Interviewer: The target is the LA2681-like HEPN domain-containing protein from Psychrobacter.

Target sequence: MEINECEGKFWNSDSFHYYLESEDTWDVDKYWDLEYSLIKLSKYLNDKNMIEKNLARNIYYLGNSINNLVYAHRSSTVAWTWKFDTYRYSEDDIDYCIDRFNHLMRVLWQAGSYNHEESINFFRENPLFKDI

Starting binder: MKKLSLAELAVALRKAETLDDRIEVGDLVLQYYDDHPEDLEGPDDVEDDGVTAKDRRRLKKRYVVARGMLR

This is the structural model for those sequences.
Amino acid sequence: MEINECEGKFWNSDSFHYYLESEDTWDVDKYWDLEYSLIKLSKYLNDKNMIEKNLARNIYYLGNSINNLVYAHRSSTVAWTWKFDTYRYSEDDIDYCIDRFNHLMRVLWQAGSYNHEESINFFRENPLFKDI
Amino acid sequence: MKKLSLAELAVALRKAETLDDRIEVGDLVLQYYDDHPEDLEGPDDVEDDGVTAKDRRRLKKRYVVARGMLR
């Protein structure tokens, strides 16, 4: 099973992370796309008791990098901030996305849990969830 | 480990579309600011070598992310 599709969705120039890091932009639509990809990954991983090392490495670095960027944005000692679509979204919407992301990163490590469907249903507000 | 100018780092950062590219650029950025700590503390809007203020801010941000992997 090929993981290169996930790696591209994490890091390529169309990704949420690339826009956050390189374009100083919290793009909420791209966030939803990332979240959707991670939900699908969680469902794929749920019936596995082993994870390919490079996939695990990509998941770890994604979580760490996004949280470091959030830290940098909120820190008064780092001269960096991001832009977002203030006509569609508030800062509270962004904070909610951050909370969702960190929860989903924890859910990814659930394996063989009968509670996994309940865990995934938590993310049903994702506009793309119906396609999961 | 190879040493890149700030302009070369800015290009490498813009082209980093894989995890391995990001890690490599991160290591090079750490090396640069270890060798030039005054540039980390300096202004972003310095006009030289084709390095924009935006690129300087991006490189400093990459430094923060790379250093955060060491926390």
């Amino acid at each position: 099973m090929e993981i290169n599709e996930c790696e591209g969705k994490f890091w390529n120039s169309d990704s949420f992370h690339y826009y956050l890091e390189s374009e100083d932009t919290w793009d909420v639509d791209k966030y939803w796309d990332l979240e959707y990809s991670l939900i699908k990954l969680s469902k794929y991983l749920n019936d596995k008791n082993m994870i390919e090392k490079n996939l695990a490495r990509n998941i770890y670095y994604l979580g760490n990098s996004i949280n470091n960027l959030v830290y940098a944005h909120r820190s008064s000692t780092v001269a960096w901030t991001w832009k977002f679509d203030t006509y569609r979204y508030s800062e509270d919407d962004i904070d909610y996305c951050i909370d969702r992301f960190n929860h989903l990163m924890r859910v990814l490590w659930q394996a063989g849990s009968y509670n996994h469907e309940e865990s995934i249903n938590f993310f049903r507000e994702n506009p793309l969830f119906k396609d999961i | 480990m190879k040493k890149l100018s700030l302009a070369e780092l800015a290009v490498a950062l813009r082209k980093a579309e894989t995890l391995d590219d990001r890690i490599e650029v991160g290591d090079l950025v750490l090396q640069y600011y270890d060798d030039h700590p005054e540039d980390l503390e300096g202004p972003d809007d310095v006009e030289d070598d084709g390095v924009t203020a935006k690129d300087r801010r991006r490189l400093k941000k990459r430094y923060v992310v790379a250093r955060g992997m060491l926390r």

Designer: All the structures and outcomes here are model predictions, untested by experiment.

Interviewer: The first variant changes the binder from E to Q at position 17, R to K at 67 and R to Q at 71. Does binding improve on the parent, our best design so far?

Designer: No, predicted binding is on a par, so the parent stays. In a binder loop, E17 lies against target N12 and S13 and hydrogen-bonds to S13. Q17 keeps only the N12 contact, suggesting that bond is dispensable. Positions 67 and 71 make no lasting contact either way.

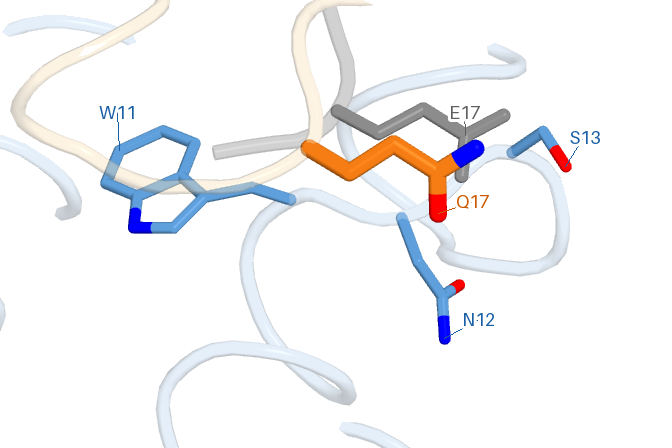
E to Q at 17 near target W11, N12 and S13, with the old side chain gray, the new one orange and target residues blue. Dashes in these pictures mark polar contacts in a single prediction; the text goes by what most predictions agree on, which may be fewer bonds.

Interviewer: Do R to T at 14, E to N at 17 and L to M at 19 cost us anything?

Designer: Yes, predicted binding drops. The parent's L19, in helix 2, nestles against target W11, R57, N58 and Y61, while its R14, in helix 1, makes a backbone hydrogen bond with target Y18. Flexible methionine may fit less snugly, but the variant cannot be placed reliably, and any of the changes could be responsible.

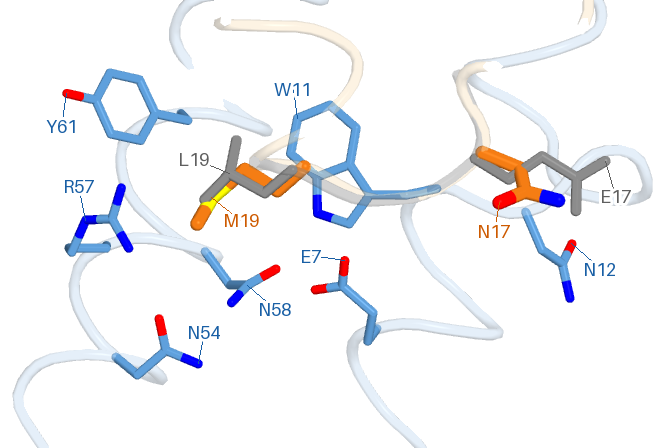
L to M at 19 and E to N at 17, with target W11, N12, R57 and Y61.

Interviewer: Tell me whether L to Y at 19, R to K at 58 and G to H at 68 affect binding.

Designer: They seem to: predicted binding weakens greatly. In the parent's helix 4, R58 forms a salt bridge with target E23, and G68 grazes target N64 and N68. Larger side chains at 19 and 68 may crowd the interface, though there is no trustworthy pose to check.

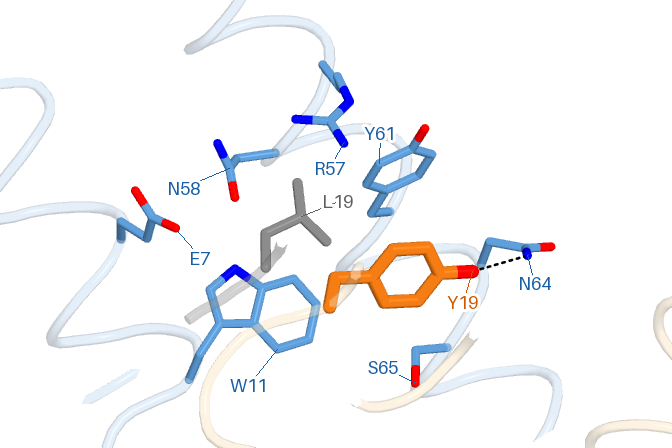
L to Y at 19, with target W11, R57, N58 and Y61.

Interviewer: Do I to E at 23, K to F at 54 and K to P at 61 bring stronger binding?

Designer: No, it is predicted to be far weaker. The parent's I23 rests on target Y61, and its K54 and K61 pair with target E23 and D24. The variant's placement is uncertain, but it gives up a hydrophobic contact and both positive charges, and proline probably disrupts helix 4.

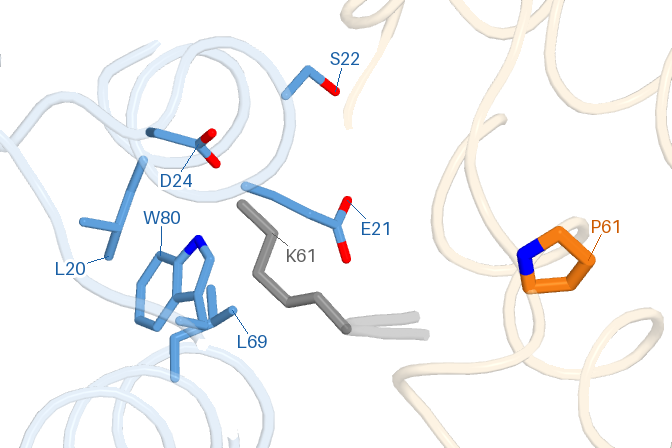
K to P at 61, laid onto the parent's pose, with target E21, D24, L69 and W80.

Interviewer: Assess whether R to W at 14, L to G at 19 and D to Y at 20 damage binding.

Designer: They do; predicted binding suffers badly, and no clear pose emerges. Glycine removes the side chain that sits against target W11 and Y61, while tyrosine cannot reproduce binder D20's salt bridge with target R57. Either loss could matter, as could the tryptophan.

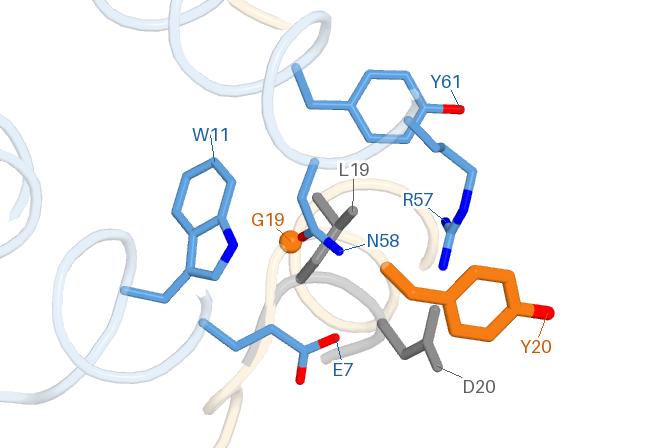
L to G at 19 and D to Y at 20, with target W11, R57 and Y61.

Interviewer: Is R to K at position 22 harmful or helpful?

Designer: Neither, according to the prediction. From helix 2, lysine does what arginine does, lying along target W11 and H17 and forming a salt bridge with target E21. Both offer a long chain with a positive tip.

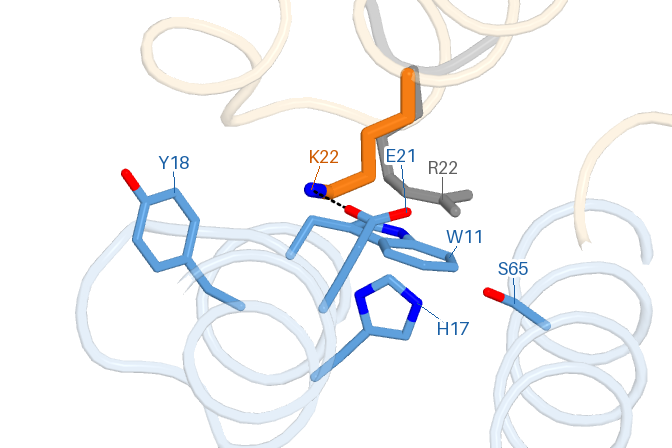
R to K at 22, with target W11, H17 and E21.

Interviewer: Compared with the parent, does R to Q at 71 alone improve binding?

Designer: No, predicted binding is level. Neither residue, at the binder's very end, holds on to the target.

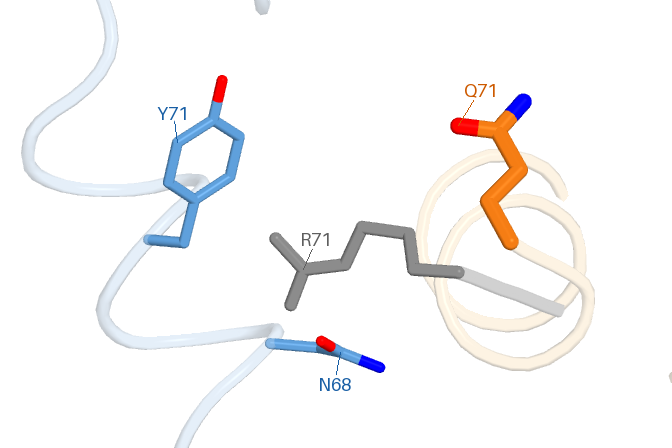
R to Q at 71, with target N68 and Y71.

Interviewer: Is there a cost to E to Q at 17, R to Q at 22 and Q to R at 31?

Designer: No, binding is expected to hold. Binder Q22 keeps its contact with target W11 but loses H17 and the E21 salt bridge, so a positive charge seems optional here. Binder Q17 touches target N12 and hydrogen-bonds to the S13 backbone, while position 31 stays out of contact.

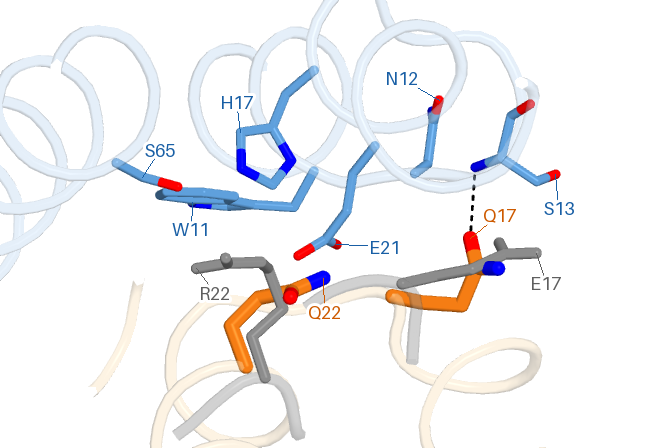
E to Q at 17 and R to Q at 22, with target W11, N12, S13 and E21.

Interviewer: Tell me whether R to D at 22 affects binding.

Designer: It seems to: predicted binding weakens, and the pose becomes uncertain. Since lysine and glutamine are tolerated, I infer that aspartate is repelled by target E21, or is too short to cover target W11.

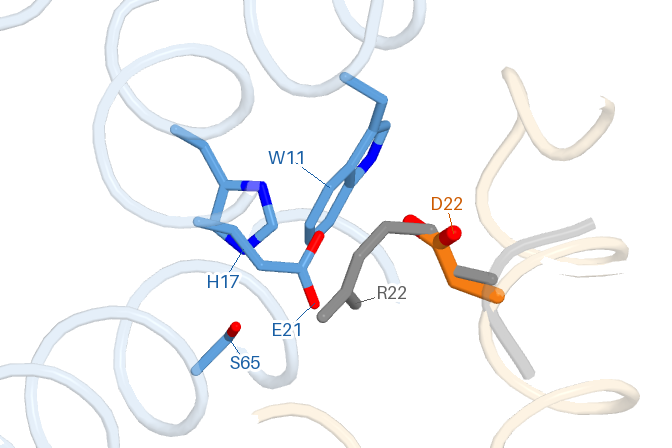
R to D at 22, with target W11, H17 and E21.

Interviewer: Do E to K at 17, K to M at 54 and K to R at 61 strengthen binding?

Designer: No, predicted binding falls, with no dependable pose. Methionine cannot form position 54's salt bridge with target E23. Binder K61 touches target E21, L69 and W80 and hydrogen-bonds to the L20 and E21 backbone, an arrangement that might not suit arginine's broader tip. The charge reversal at 17 could also contribute.

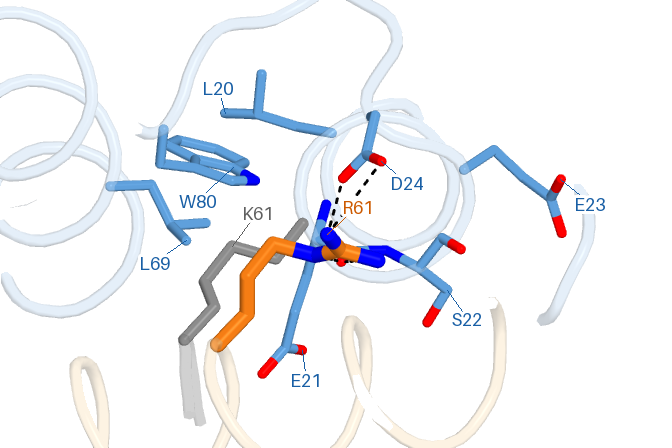
K to R at 61, with target L20, E21, D24 and W80.

Interviewer: Assess whether E to M at 17, L to F at 19 and R to Y at 58 do damage.

Designer: They do; modelled binding suffers and the placement is unclear. Tyrosine gives up the charge facing target E23, and phenylalanine may be too bulky beside target W11 and Y61. Every replacement of binder L19 so far accompanies a decline, though always with other changes.

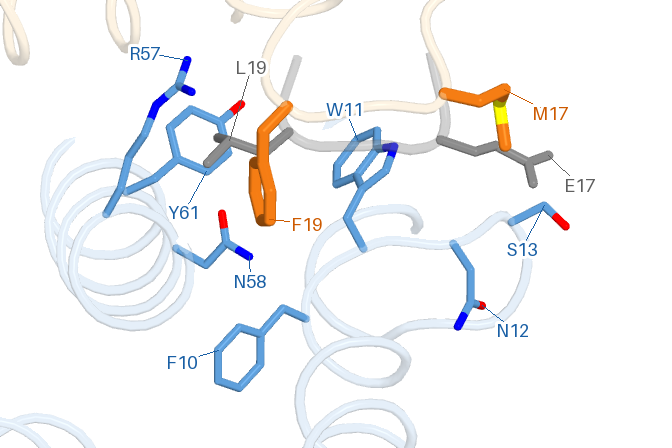
L to F at 19 and E to M at 17, with target W11, N12 and Y61.

Interviewer: Is M to A at 69 harmful or helpful?

Designer: Neither, in the model. In helix 4, methionine leans on target Y61 and S65, whereas alanine only brushes target N64 and N68. That packing apparently contributes little.

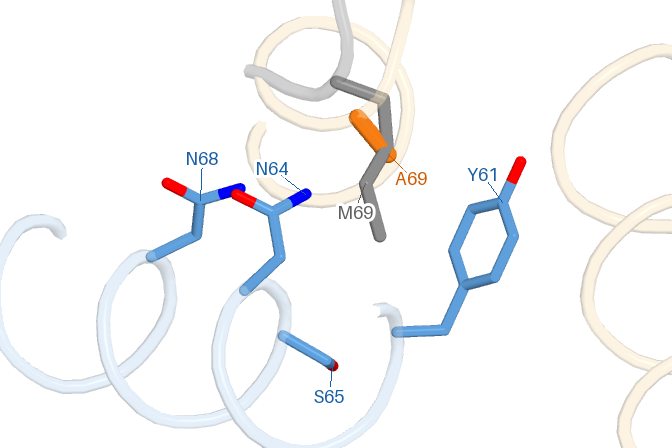
M to A at 69, with target Y61, N64, S65 and N68.

Interviewer: Does R to Y at 14 improve on the parent?

Designer: No, predicted binding is similar. The backbone hydrogen bond with target Y18 gives way to a glancing contact, so it seems inessential. The starting design is still the parent.

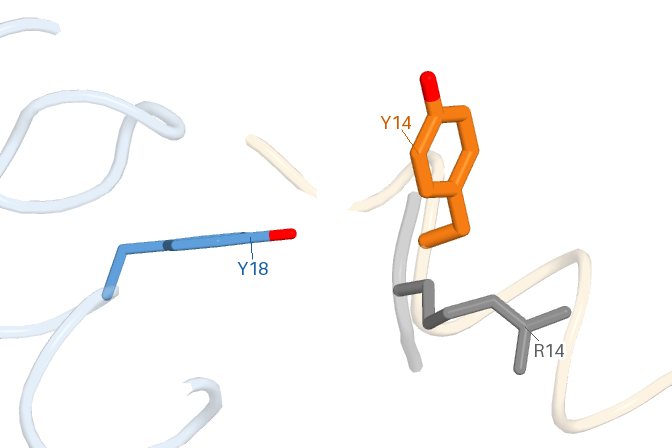
R to Y at 14, with target Y18.

Interviewer: Does V to H at 65 cost us anything?

Designer: No, it gains predicted binding and becomes the parent. In helix 4, valine touches target S65 and L69. Histidine keeps those contacts, reaches W80, and adds hydrogen bonds to target E21, S65 and N68. Its polar ring plausibly suits this partly polar patch, although binder R14, E17 and K61 each lose a contact.

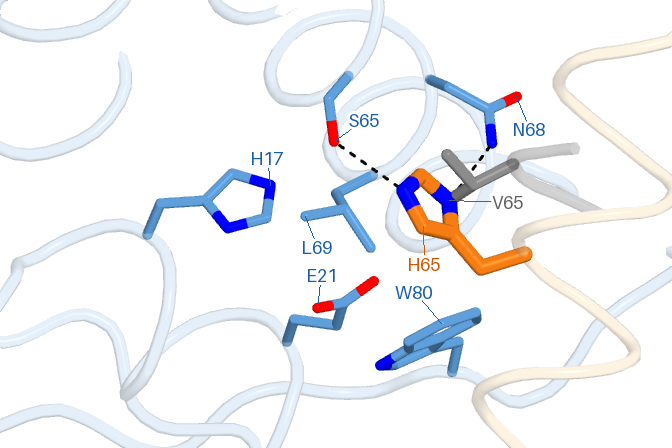
V to H at 65, with target E21, S65, N68, L69 and W80.

Interviewer: Tell me whether R to Y at 22, R to A at 58 and G to S at 68 affect binding.

Designer: They seem to: predicted binding improves greatly, and all three carry forward. Binder Y22 spreads across target W11, H17 and E21, replacing the E21 salt bridge with a hydrogen bond. Binder S68 hydrogen-bonds to target N68, which glycine only skims. Binder A58 gives up the salt bridge with target E23, so that pairing is not required. Aromatic packing and the new bond are plausible reasons, but I cannot divide the credit.

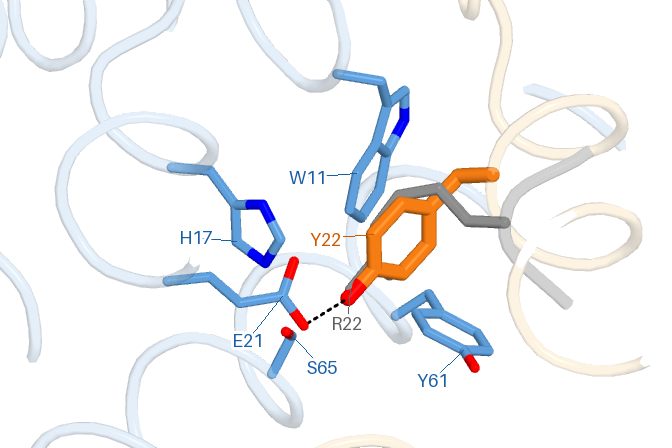
R to Y at 22, with target W11, H17 and E21.

Interviewer: Do D to E at 34, D to N at 44 and H to V at 65 bring stronger binding?

Designer: Yes, stronger binding is predicted, and this becomes the parent. In a binder loop, N44 hydrogen-bonds to the backbone of target A79, where aspartate has no steady contact. Position 34, in helix 2, stays off the interface. Valine loses histidine's hydrogen bonds but still touches target S65 and L69. The binder also shifts, bringing its R57 against target D24. Histidine helps in the earlier setting, so the gain need not come from valine.

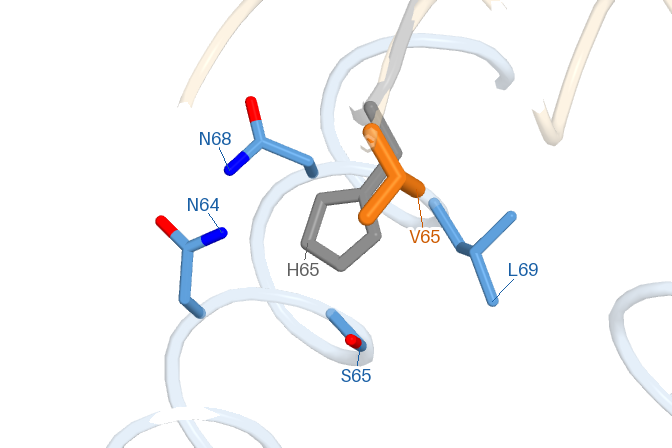
H to V at 65, with the old binder laid onto the new pose beside target S65, N68 and L69.

Interviewer: Which design is best overall?

Designer: That last variant, with a confidently modelled interface and far better predicted binding than the start. It keeps Y22, E34, N44, A58 and S68.

Final binder: MKKLSLAELAVALRKAETLDDYIEVGDLVLQYYEDHPEDLEGPNDVEDDGVTAKDRRALKKRYVVARSMLR

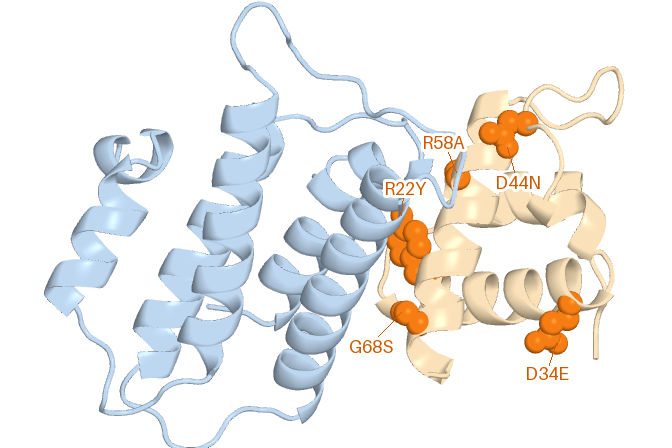
The final complex, with the target pale blue, the binder pale orange and side chains that differ from the start as orange spheres.

Interviewer: What does this target want from a binder?

Designer: The predictions favor hydrophobic packing around target W11 and Y61, supplied by binder L19, I23 and Y22, with binder D20 pairing with target R57. They favor positive side chains at binder 54, 57, 61 and 62, facing the target's acidic E21, E23 and D24. Small polar residues suit binder 44 and 68, hydrogen-bonding to the target's A79 backbone and to its N64 and N68. Position 65 accepts valine or histidine, depending on context, while 14, 69 and 71 tolerate the single changes tried.

The clearest thing to avoid is aspartate at binder 22. Replacing binder L19, K54 or K61, especially with a helix-breaking proline, also looks risky, though that evidence comes only from combined changes.